The target, a histidine-containing phosphotransfer (HPt) domain protein from Treponema: MSEIFNKKIALEMVGDDSELLSILVQAFLSVEFSPEKLNELVLSKKNAQAASYVHRVKGAARQLAMEKLAQTGQKLEDVLREKNTGEVQKLQKLIDDFCECYAESLKTIQKEAG

The starting binder, an antibody Fv: VH: QVQLQESGPGLVKPSETLSLTCTVSGFSGEYFDDHWVRQAPGKGLEWLGVIFSDGDAEYNTPFTSRLTISVDTSKNQFSLKLSSVTAADTAVYYCARPSKGGRIHWGQGTLVTVSS VL: EIVLTQSPDFQSVTPKEKVTITCRASQSVLKALHWYQQKPDQSPKLLIKHGTELMSGIPSRFSGSGSGTDFTLTINSLEAEDAATYYCQQIIEFPFTFGQGTKLEIK

The predicted pose of the binder on its target:
Amino acid sequence: MSEIFNKKIALEMVGDDSELLSILVQAFLSVEFSPEKLNELVLSKKNAQAASYVHRVKGAARQLAMEKLAQTGQKLEDVLREKNTGEVQKLQKLIDDFCECYAESLKTIQKEAG
Amino acid sequence: QVQLQESGPGLVKPSETLSLTCTVSGFSGEYFDDHWVRQAPGKGLEWLGVIFSDGDAEYNTPFTSRLTISVDTSKNQFSLKLSSVTAADTAVYYCARPSKGGRIHWGQGTLVTVSS
Amino acid sequence: EIVLTQSPDFQSVTPKEKVTITCRASQSVLKALHWYQQKPDQSPKLLIKHGTELMSGIPSRFSGSGSGTDFTLTINSLEAEDAATYYCQQIIEFPFTFGQGTKLEIK
């Protein structure tokens, strides 16, 4: 099951270390991401940079057990790195899905951190 | 109480696949992340990757084409397969699991030699 | 990926002396940095988590300081059993890179 954020699961993954969880939440919030920047990188054909841009968000999400964001990020990254050429025609949909999931995830994390 | 033990062949021929298993005991949680780290003789520690309890993995960049990490939760085991090995893959391989209180449990390490 | 550069690579030290080992990250890791001790033929042992938090059972002569990009491990009065290789590791983002290591030997 893909979840936006489950604090109980995230705590369990860090051994109930609430300080580490706080550090990882801060790290997630510190990752500067914008849909505009991602689209600019893709339009400029800088797919390797776009993939790295997505990868940082995906990695932070994975450490926080944000399964949905991690999964949508992985699918997008694979296409941007040409590791899944069968889904190239879906690139814009993958970008849109990732950006929408990021917005939901950001809102959820800010509520839990706030 | 949490104990990790690596197992697998100590000698692998070049171009073949290195295969290791880590068996975990004394753990009762449902969610975990399990890591593989290696150390070539006389060299430093190198993080290889992690597998999460849901079967999702992250790999260190040089290994993304050759490395697969998997988990069998029914056996409390996670595994490493590294394909197309060369002498550069000779190392002590460690498995590790973070746990409560920020502790990290390490296996004892197992030497794998890549030689003809 | 985040590169961790330790200094020094090697140090020969006299018992009872103070030893300082540094770890510099290529970008901020906040406080998500661990220090390990590894003795010959042994697994790494976690000494310090989160840059500054001494793990249970580790002697108080060990301490950690720093955040962001610059971290320090200090051994205030070196003992013979402290001869080992020390590694920093960042856990802020994948891959969870290690520093190249600092080997301490006893004079």
């Amino acid at each position: 099951m893909s979840e936006i954020f489950n604090k109980k699961i995230a705590l369990e993954m860090v051994g109930d270390d609430s300080e580490l969880l706080s550090i990882l939440v801060q790290a997630f919030l510190s990752v500067e991401f914008s849909p505009e920047k991602l689209n600019e990188l893709v339009l400029s054909k800088k797919n390797a940079q776009a993939a790295s841009y997505v990868h940082r968000v995906k990695g932070a999400a994975r450490q926080l057990a944000m399964e949905k964001l991690a999964q949508t990020g992985q699918k997008l990254e694979d296409v941007l790195r040409e590791k899944n050429t069968g889904e190239v025609q879906k690139l814009q949909k993958l970008i849109d899905d990732f950006c929408e999931c990021y917005a939901e995830s950001l809102k959820t994390i800010q509520k839990e951190a706030g | 109480q949490v104990q990790l033990q690596e197992s697998g062949p100590g000698l692998v021929k070049p171009s073949e696949t290195l295969s290791l298993t880590c068996t975990v005991s004394g753990f009762s949680g449902e969610y975990f992340d399990d890591h593989w780290v290696r150390q070539a003789p006389g060299k430093g520690l190198e993080w290889l990757g992690v597998i999460f309890s849901d079967g999702d993995a992250e790999y260190n960049t040089p290994f993304t084409s050759r490395l697969t990490i998997s988990v069998d939760t029914s056996k409390n085991q996670f595994s490493l397969k590294l394909s197309s090995v060369t002498a550069a893959d000779t190392a002590v391989y460690y498995c590790a699991r973070p746990s409560k209180g920020g502790r990290i449990h390490w296996g004892q390490g197992t030497l794998v030699t890549v030689s003809s | 990926e985040i590169v961790l550069t330790q200094s020094p690579d090697f140090q020969s030290v006299t018992p009872k002396e103070k030893v300082t080992i540094t770890c510099r990250a290529s970008q901020s890791v906040l406080k998500a940095l661990h220090w390990y001790q590894q003795k010959p033929d042994q697994s790494p042992k976690l000494l310090i988590k989160h840059g500054t938090e001494l793990m249970s059972g580790i002697p108080s002569r060990f301490s950690g300081s720093g955040s962001g990009t610059d971290f320090t491990l200090t051994i205030n009065s070196l003992e013979a059993e402290d001869a080992a290789t020390y590694y920093c590791q960042q856990i802020i983002e994948f891959p969870f890179t290690f520093g190249q290591g600092t080997k301490l030997e006893i004079k």

The site is mostly helical. It offers nonpolar side chains at I9, M13, L20, I23 and A27, acids at E12, D16, D17, E19 and E67, and the basic K58 and R62 near G59 and Q63. Antibody residues are marked heavy-chain or light-chain and numbered sequentially along each chain. Every structure and every verdict on binding here is predicted, not measured.

Q: Heavy-chain S99 grazes target G15, while light-chain F94 rests against target G59 and Q63. What happens when both grow, in heavy-chain S99Q + light-chain F94W?

A: The pair is expected to hurt badly, and the starting design remains the incumbent. No reliable complex emerges. Crowding is plausible, but either mutation could be responsible.

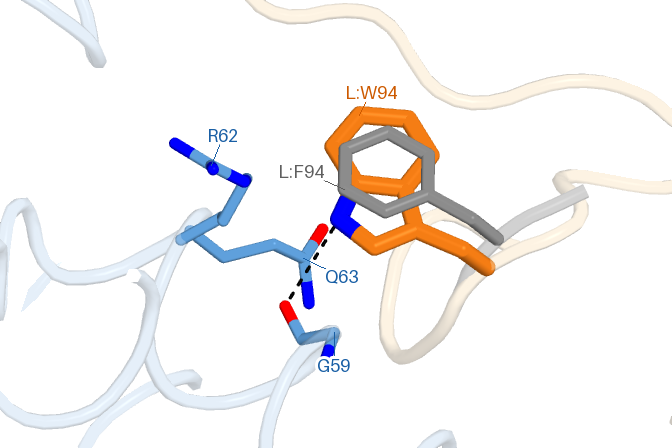
Light-chain F94W near target G59, R62 and Q63, with the old side chain gray, the new one orange and target residues blue. The close-ups each come from a single predicted structure, whose polar contacts are dashed; the description keeps to bonds found in a majority of the models.

Q: Light-chain I92, in CDR-L3, lies against target A27 and makes a backbone hydrogen bond to target Q63. How does I92N fare?

A: It is strongly disfavored by the calculation, which cannot place the antibody with confidence. Asparagine has the same backbone, so losing the nonpolar side chain is the likely problem.

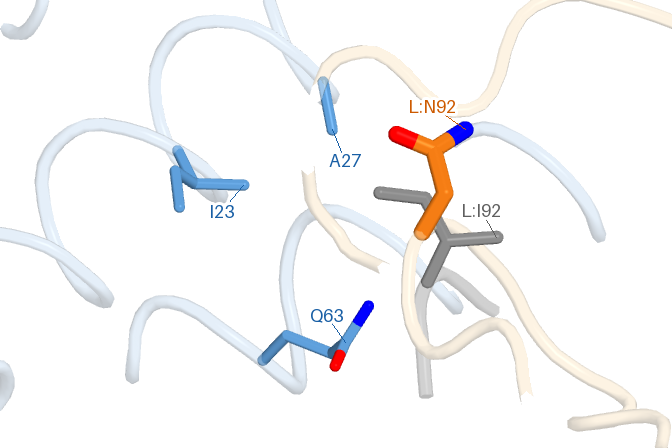
Light-chain I92N beside target I23, A27 and Q63.

Q: Heavy-chain E30 makes a backbone hydrogen bond to target E12, and heavy-chain F52 leans on target M13 and R62. What about E30K + F52E?

A: A large drop in affinity is expected, and the binding geometry becomes uncertain. Both new charges look complementary, but they may not repay the loss of a ring against methionine.

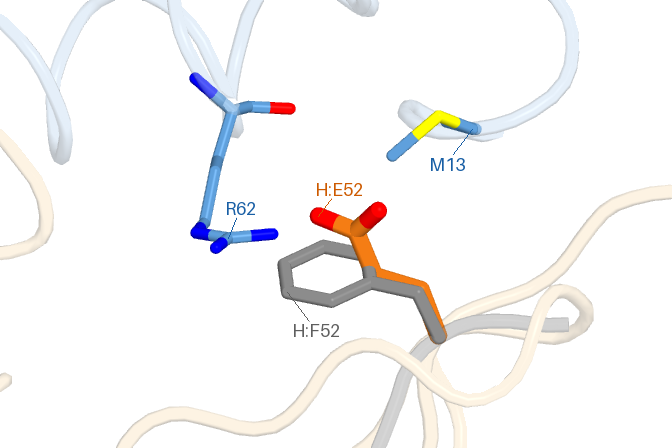
Heavy-chain F52E with target M13 and R62.

Q: Heavy-chain G102 brushes target D17, and light-chain E93 just reaches target R56 and Q63. What does heavy-chain G102H + light-chain E93T do?

A: This round is computed to be highly unfavorable, with no dependable structure. Such light contacts do not explain it, though CDR-H3 may need glycine's flexibility.

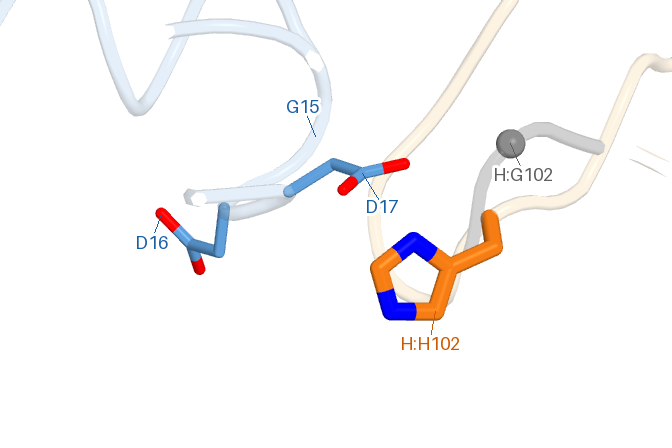
Heavy-chain G102H near target G15, D16 and D17.

Q: Heavy-chain D54, in CDR-H2, sits near another acid, target E67. What follows from D54N?

A: It is expected to enhance affinity greatly, giving a new incumbent. The asparagine hydrogen-bonds to target E67, probably turning repulsion into attraction with little change in size.

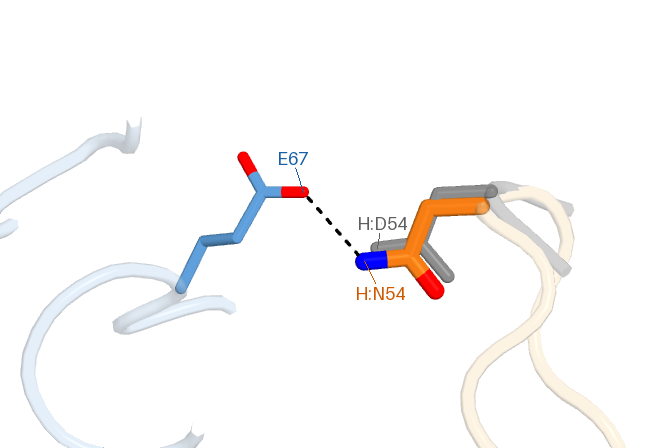
Heavy-chain D54N beside target E67.

Q: Light-chain I91 contacts target L20. What if I91V shortens it?

A: The mutation is expected to hurt and is dropped. Valine only skims target L20, L24 and Q63, and heavy-chain Y31 loses contact with target M13, suggesting a looser fit.

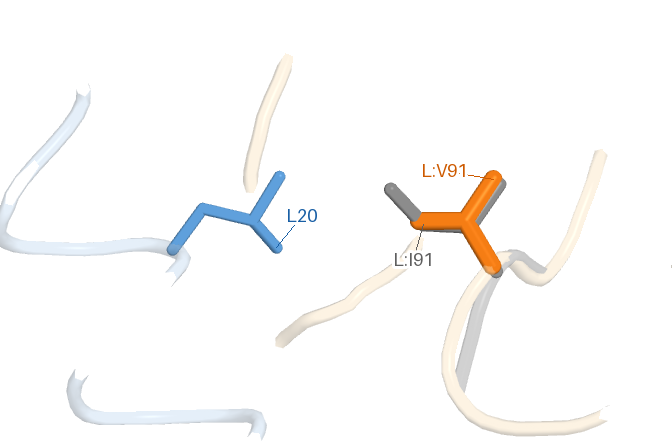
Light-chain I91V with target L20.

Q: Heavy-chain D56 lies against target R62 in a salt bridge, and light-chain F94 covers target G59 and Q63. How does heavy-chain D56T + light-chain F94H compare?

A: The calculation strongly disfavors it. Threonine still contacts target R62 but trades the salt bridge for a hydrogen bond, while histidine keeps only target Q63. Either loss could matter.

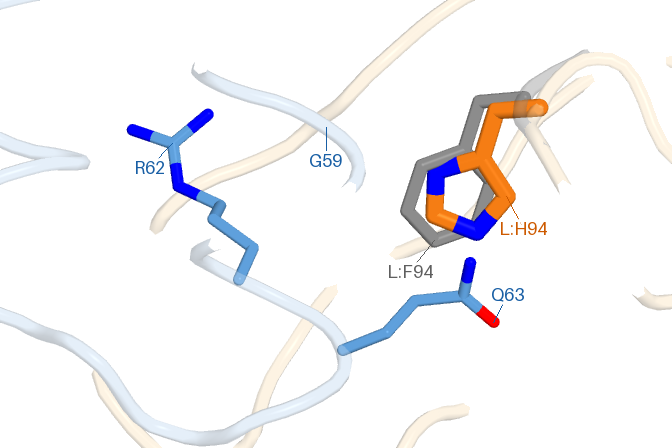
Light-chain F94H near target G59, R62 and Q63.

Q: In the incumbent, heavy-chain E58 forms salt bridges with target K58 and R62. What comes of heavy-chain E58K?

A: It is expected to reduce affinity sharply. No trustworthy arrangement is found, presumably because a positive charge now faces two others.

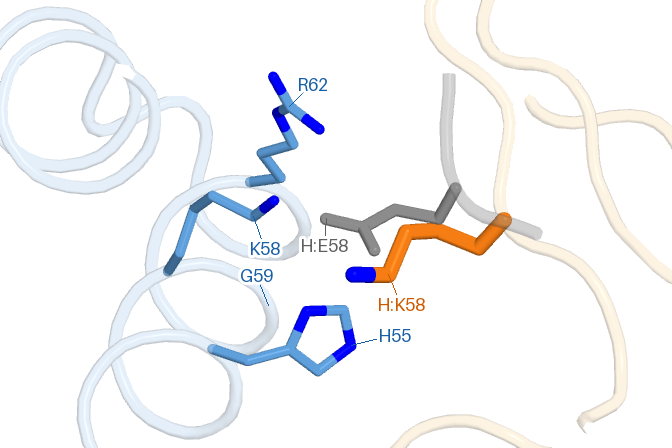
Heavy-chain E58K with target H55, K58, G59 and R62.

Q: Heavy-chain F32, in CDR-H1, makes only glancing contact with target M13. What is the effect of F32V?

A: It is computed to be very unfavorable. Valine settles against target E12 and M13, but heavy-chain Y31 loses its packing against target I9 and E12. Heavy-chain E30 also loses its hydrogen bond to target E12, and the two acids now sit close. The phenylalanine may hold this loop in shape.

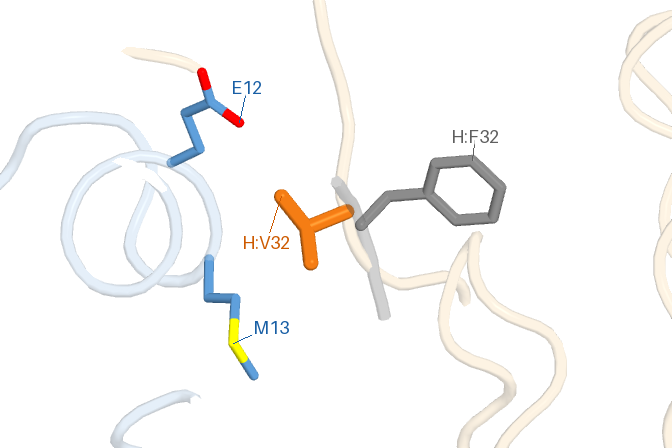
Heavy-chain F32V beside target E12 and M13.

Q: Heavy-chain D33 hardly reaches target M13, and light-chain I91 rests on target L20. What of heavy-chain D33N + light-chain I91L?

A: The pair is expected to help, and both join the incumbent. Asparagine hydrogen-bonds to the backbone of target M13, while leucine gives up target L20 and only brushes target L24 and Q63. The new bond is a plausible reason, although neither mutation is tested alone.

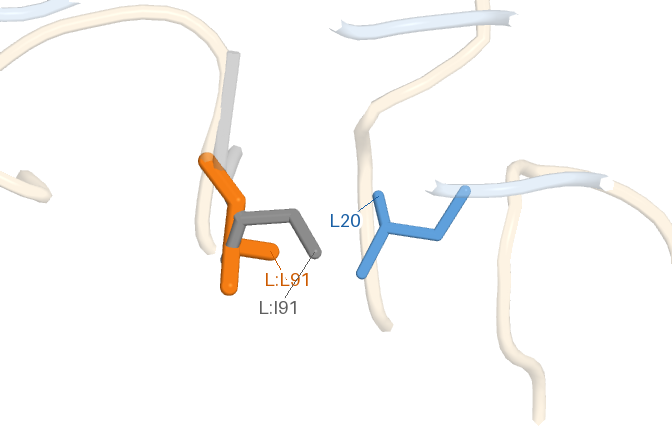
Light-chain I91L with target L20.

Q: Light-chain F94 still lies over target G59 and Q63. How does F94Q do by itself?

A: It is disfavored by the calculation, so phenylalanine stays. Glutamine scarcely meets either residue. A flat ring probably suits the backbone that glycine leaves exposed better than a flexible amide does.

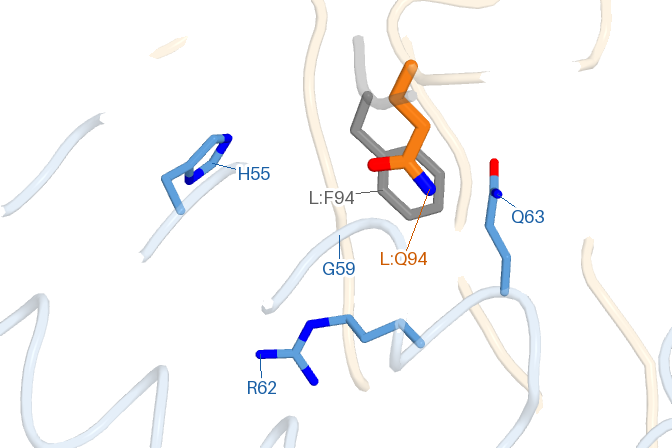
Light-chain F94Q near target H55, G59, R62 and Q63.

Q: Heavy-chain G29 grazes target E12, as light-chain E93 does target R56 and Q63. Where does heavy-chain G29K + light-chain E93Y land?

A: It is expected to reduce affinity and is set aside. Lysine gains contact with target E12 and tyrosine with target A27, so the contacts leave this result unexplained.

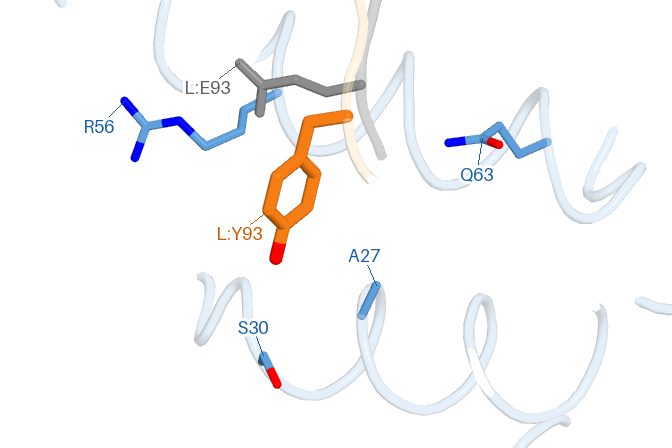
Light-chain E93Y with target A27, S30, R56 and Q63.

Q: Heavy-chain N33 bonds to the backbone of target M13. Light-chain H50, in CDR-L2, hydrogen-bonds to target D17 and contacts target E19 and I23. What about heavy-chain N33Q + light-chain H50L?

A: Computed to be favorable, this becomes the incumbent. Glutamine keeps the backbone bond, and heavy-chain N54 now also presses against target E67. Leucine loses the hydrogen bond but adds target L20 to its contacts. Better nonpolar packing may contribute, though the two mutations cannot be separated.

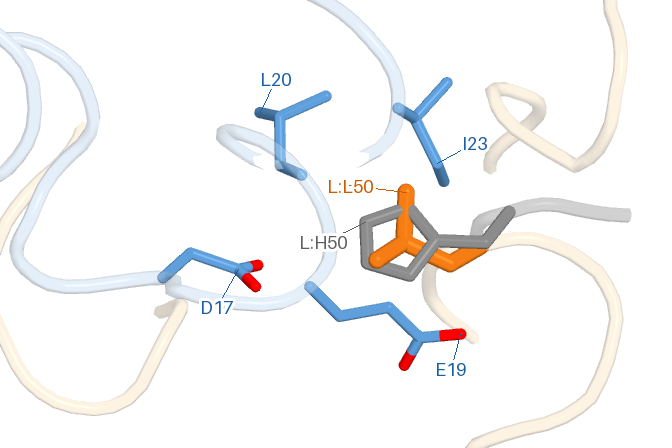
Light-chain H50L beside target D17, E19, L20 and I23.

Q: Heavy-chain E30 has its backbone hydrogen bond to target E12, and heavy-chain K100 leans on target D16. What does E30N + K100S bring?

A: It is computed to be about neutral, and the incumbent stays. The backbone bond survives, while serine only skims target G15 and D16. Neither original side chain seems essential.

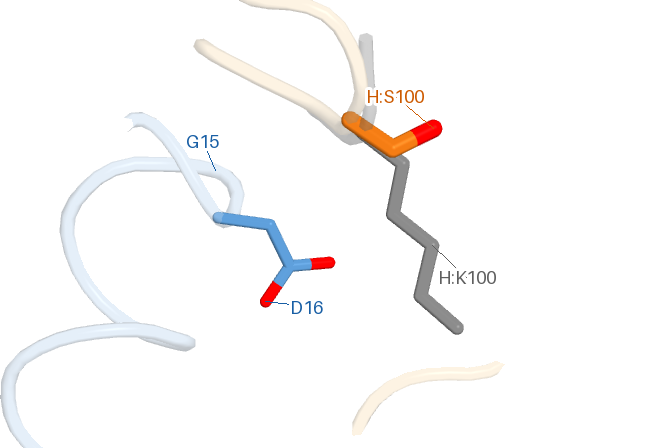
Heavy-chain K100S near target G15 and D16.

Q: Heavy-chain F52 contacts target M13 and R62, and heavy-chain N54 hydrogen-bonds to target E67. What happens with F52S + N54F?

A: Affinity is expected to change little, and the incumbent is kept. Serine retains target M13, and the new ring spans target I9, M13 and E67. Heavy-chain Q33 trades its hydrogen bond for packing against target M13. Target R62 loses its salt bridge to heavy-chain D56 but gains a bond to the backbone of heavy-chain A57. Gains and losses appear to cancel.

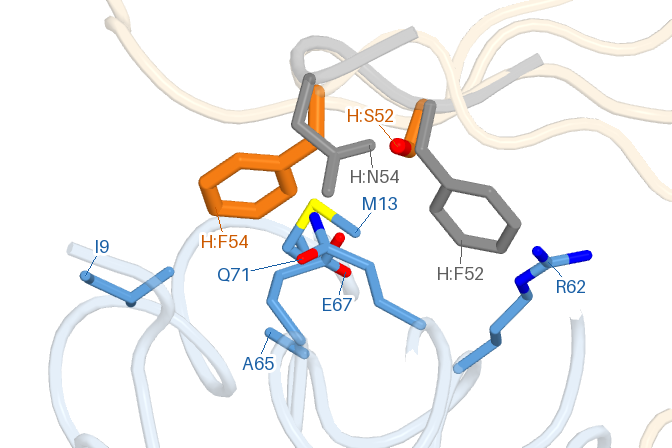
Heavy-chain F52S + N54F among target I9, M13, R62 and E67.

The best design overall carries heavy-chain D33Q + D54N and light-chain H50L + I91L, and is strongly favored over the start by the calculation: VH: QVQLQESGPGLVKPSETLSLTCTVSGFSGEYFQDHWVRQAPGKGLEWLGVIFSNGDAEYNTPFTSRLTISVDTSKNQFSLKLSSVTAADTAVYYCARPSKGGRIHWGQGTLVTVSS VL: EIVLTQSPDFQSVTPKEKVTITCRASQSVLKALHWYQQKPDQSPKLLIKLGTELMSGIPSRFSGSGSGTDFTLTINSLEAEDAATYYCQQLIEFPFTFGQGTKLEIK

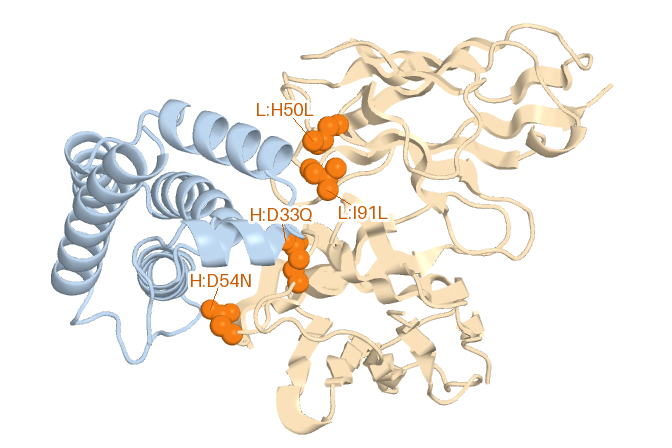
The whole final complex, with the target pale blue, the binder pale orange and side chains that differ from the start as orange spheres.

What, then, does this target want? On the heavy-chain side, the predictions favor acids at 58 and probably 56, facing target K58 and R62, and an uncharged residue at 54, facing target E67. They also favor an amide at heavy-chain 33, though only in paired mutations, and a nearby ring over target M13, at heavy-chain 52 or possibly 54. Heavy-chain Y31 covers target I9 and E12, apparently supported by heavy-chain F32.

On the light-chain side, the predictions favor nonpolar contacts: phenylalanine at 94 over target G59 and Q63, isoleucine at 92 against target A27, and, again from paired mutations, leucines at 50 and 91. Light-chain L30 and F96 add packing and light-chain K49 forms a salt bridge with target D17, all untested here.

The predictions argue against placing like charges face to face, putting polar side chains at light-chain 92 or 94, and shrinking light-chain 91 or heavy-chain 32 to valine.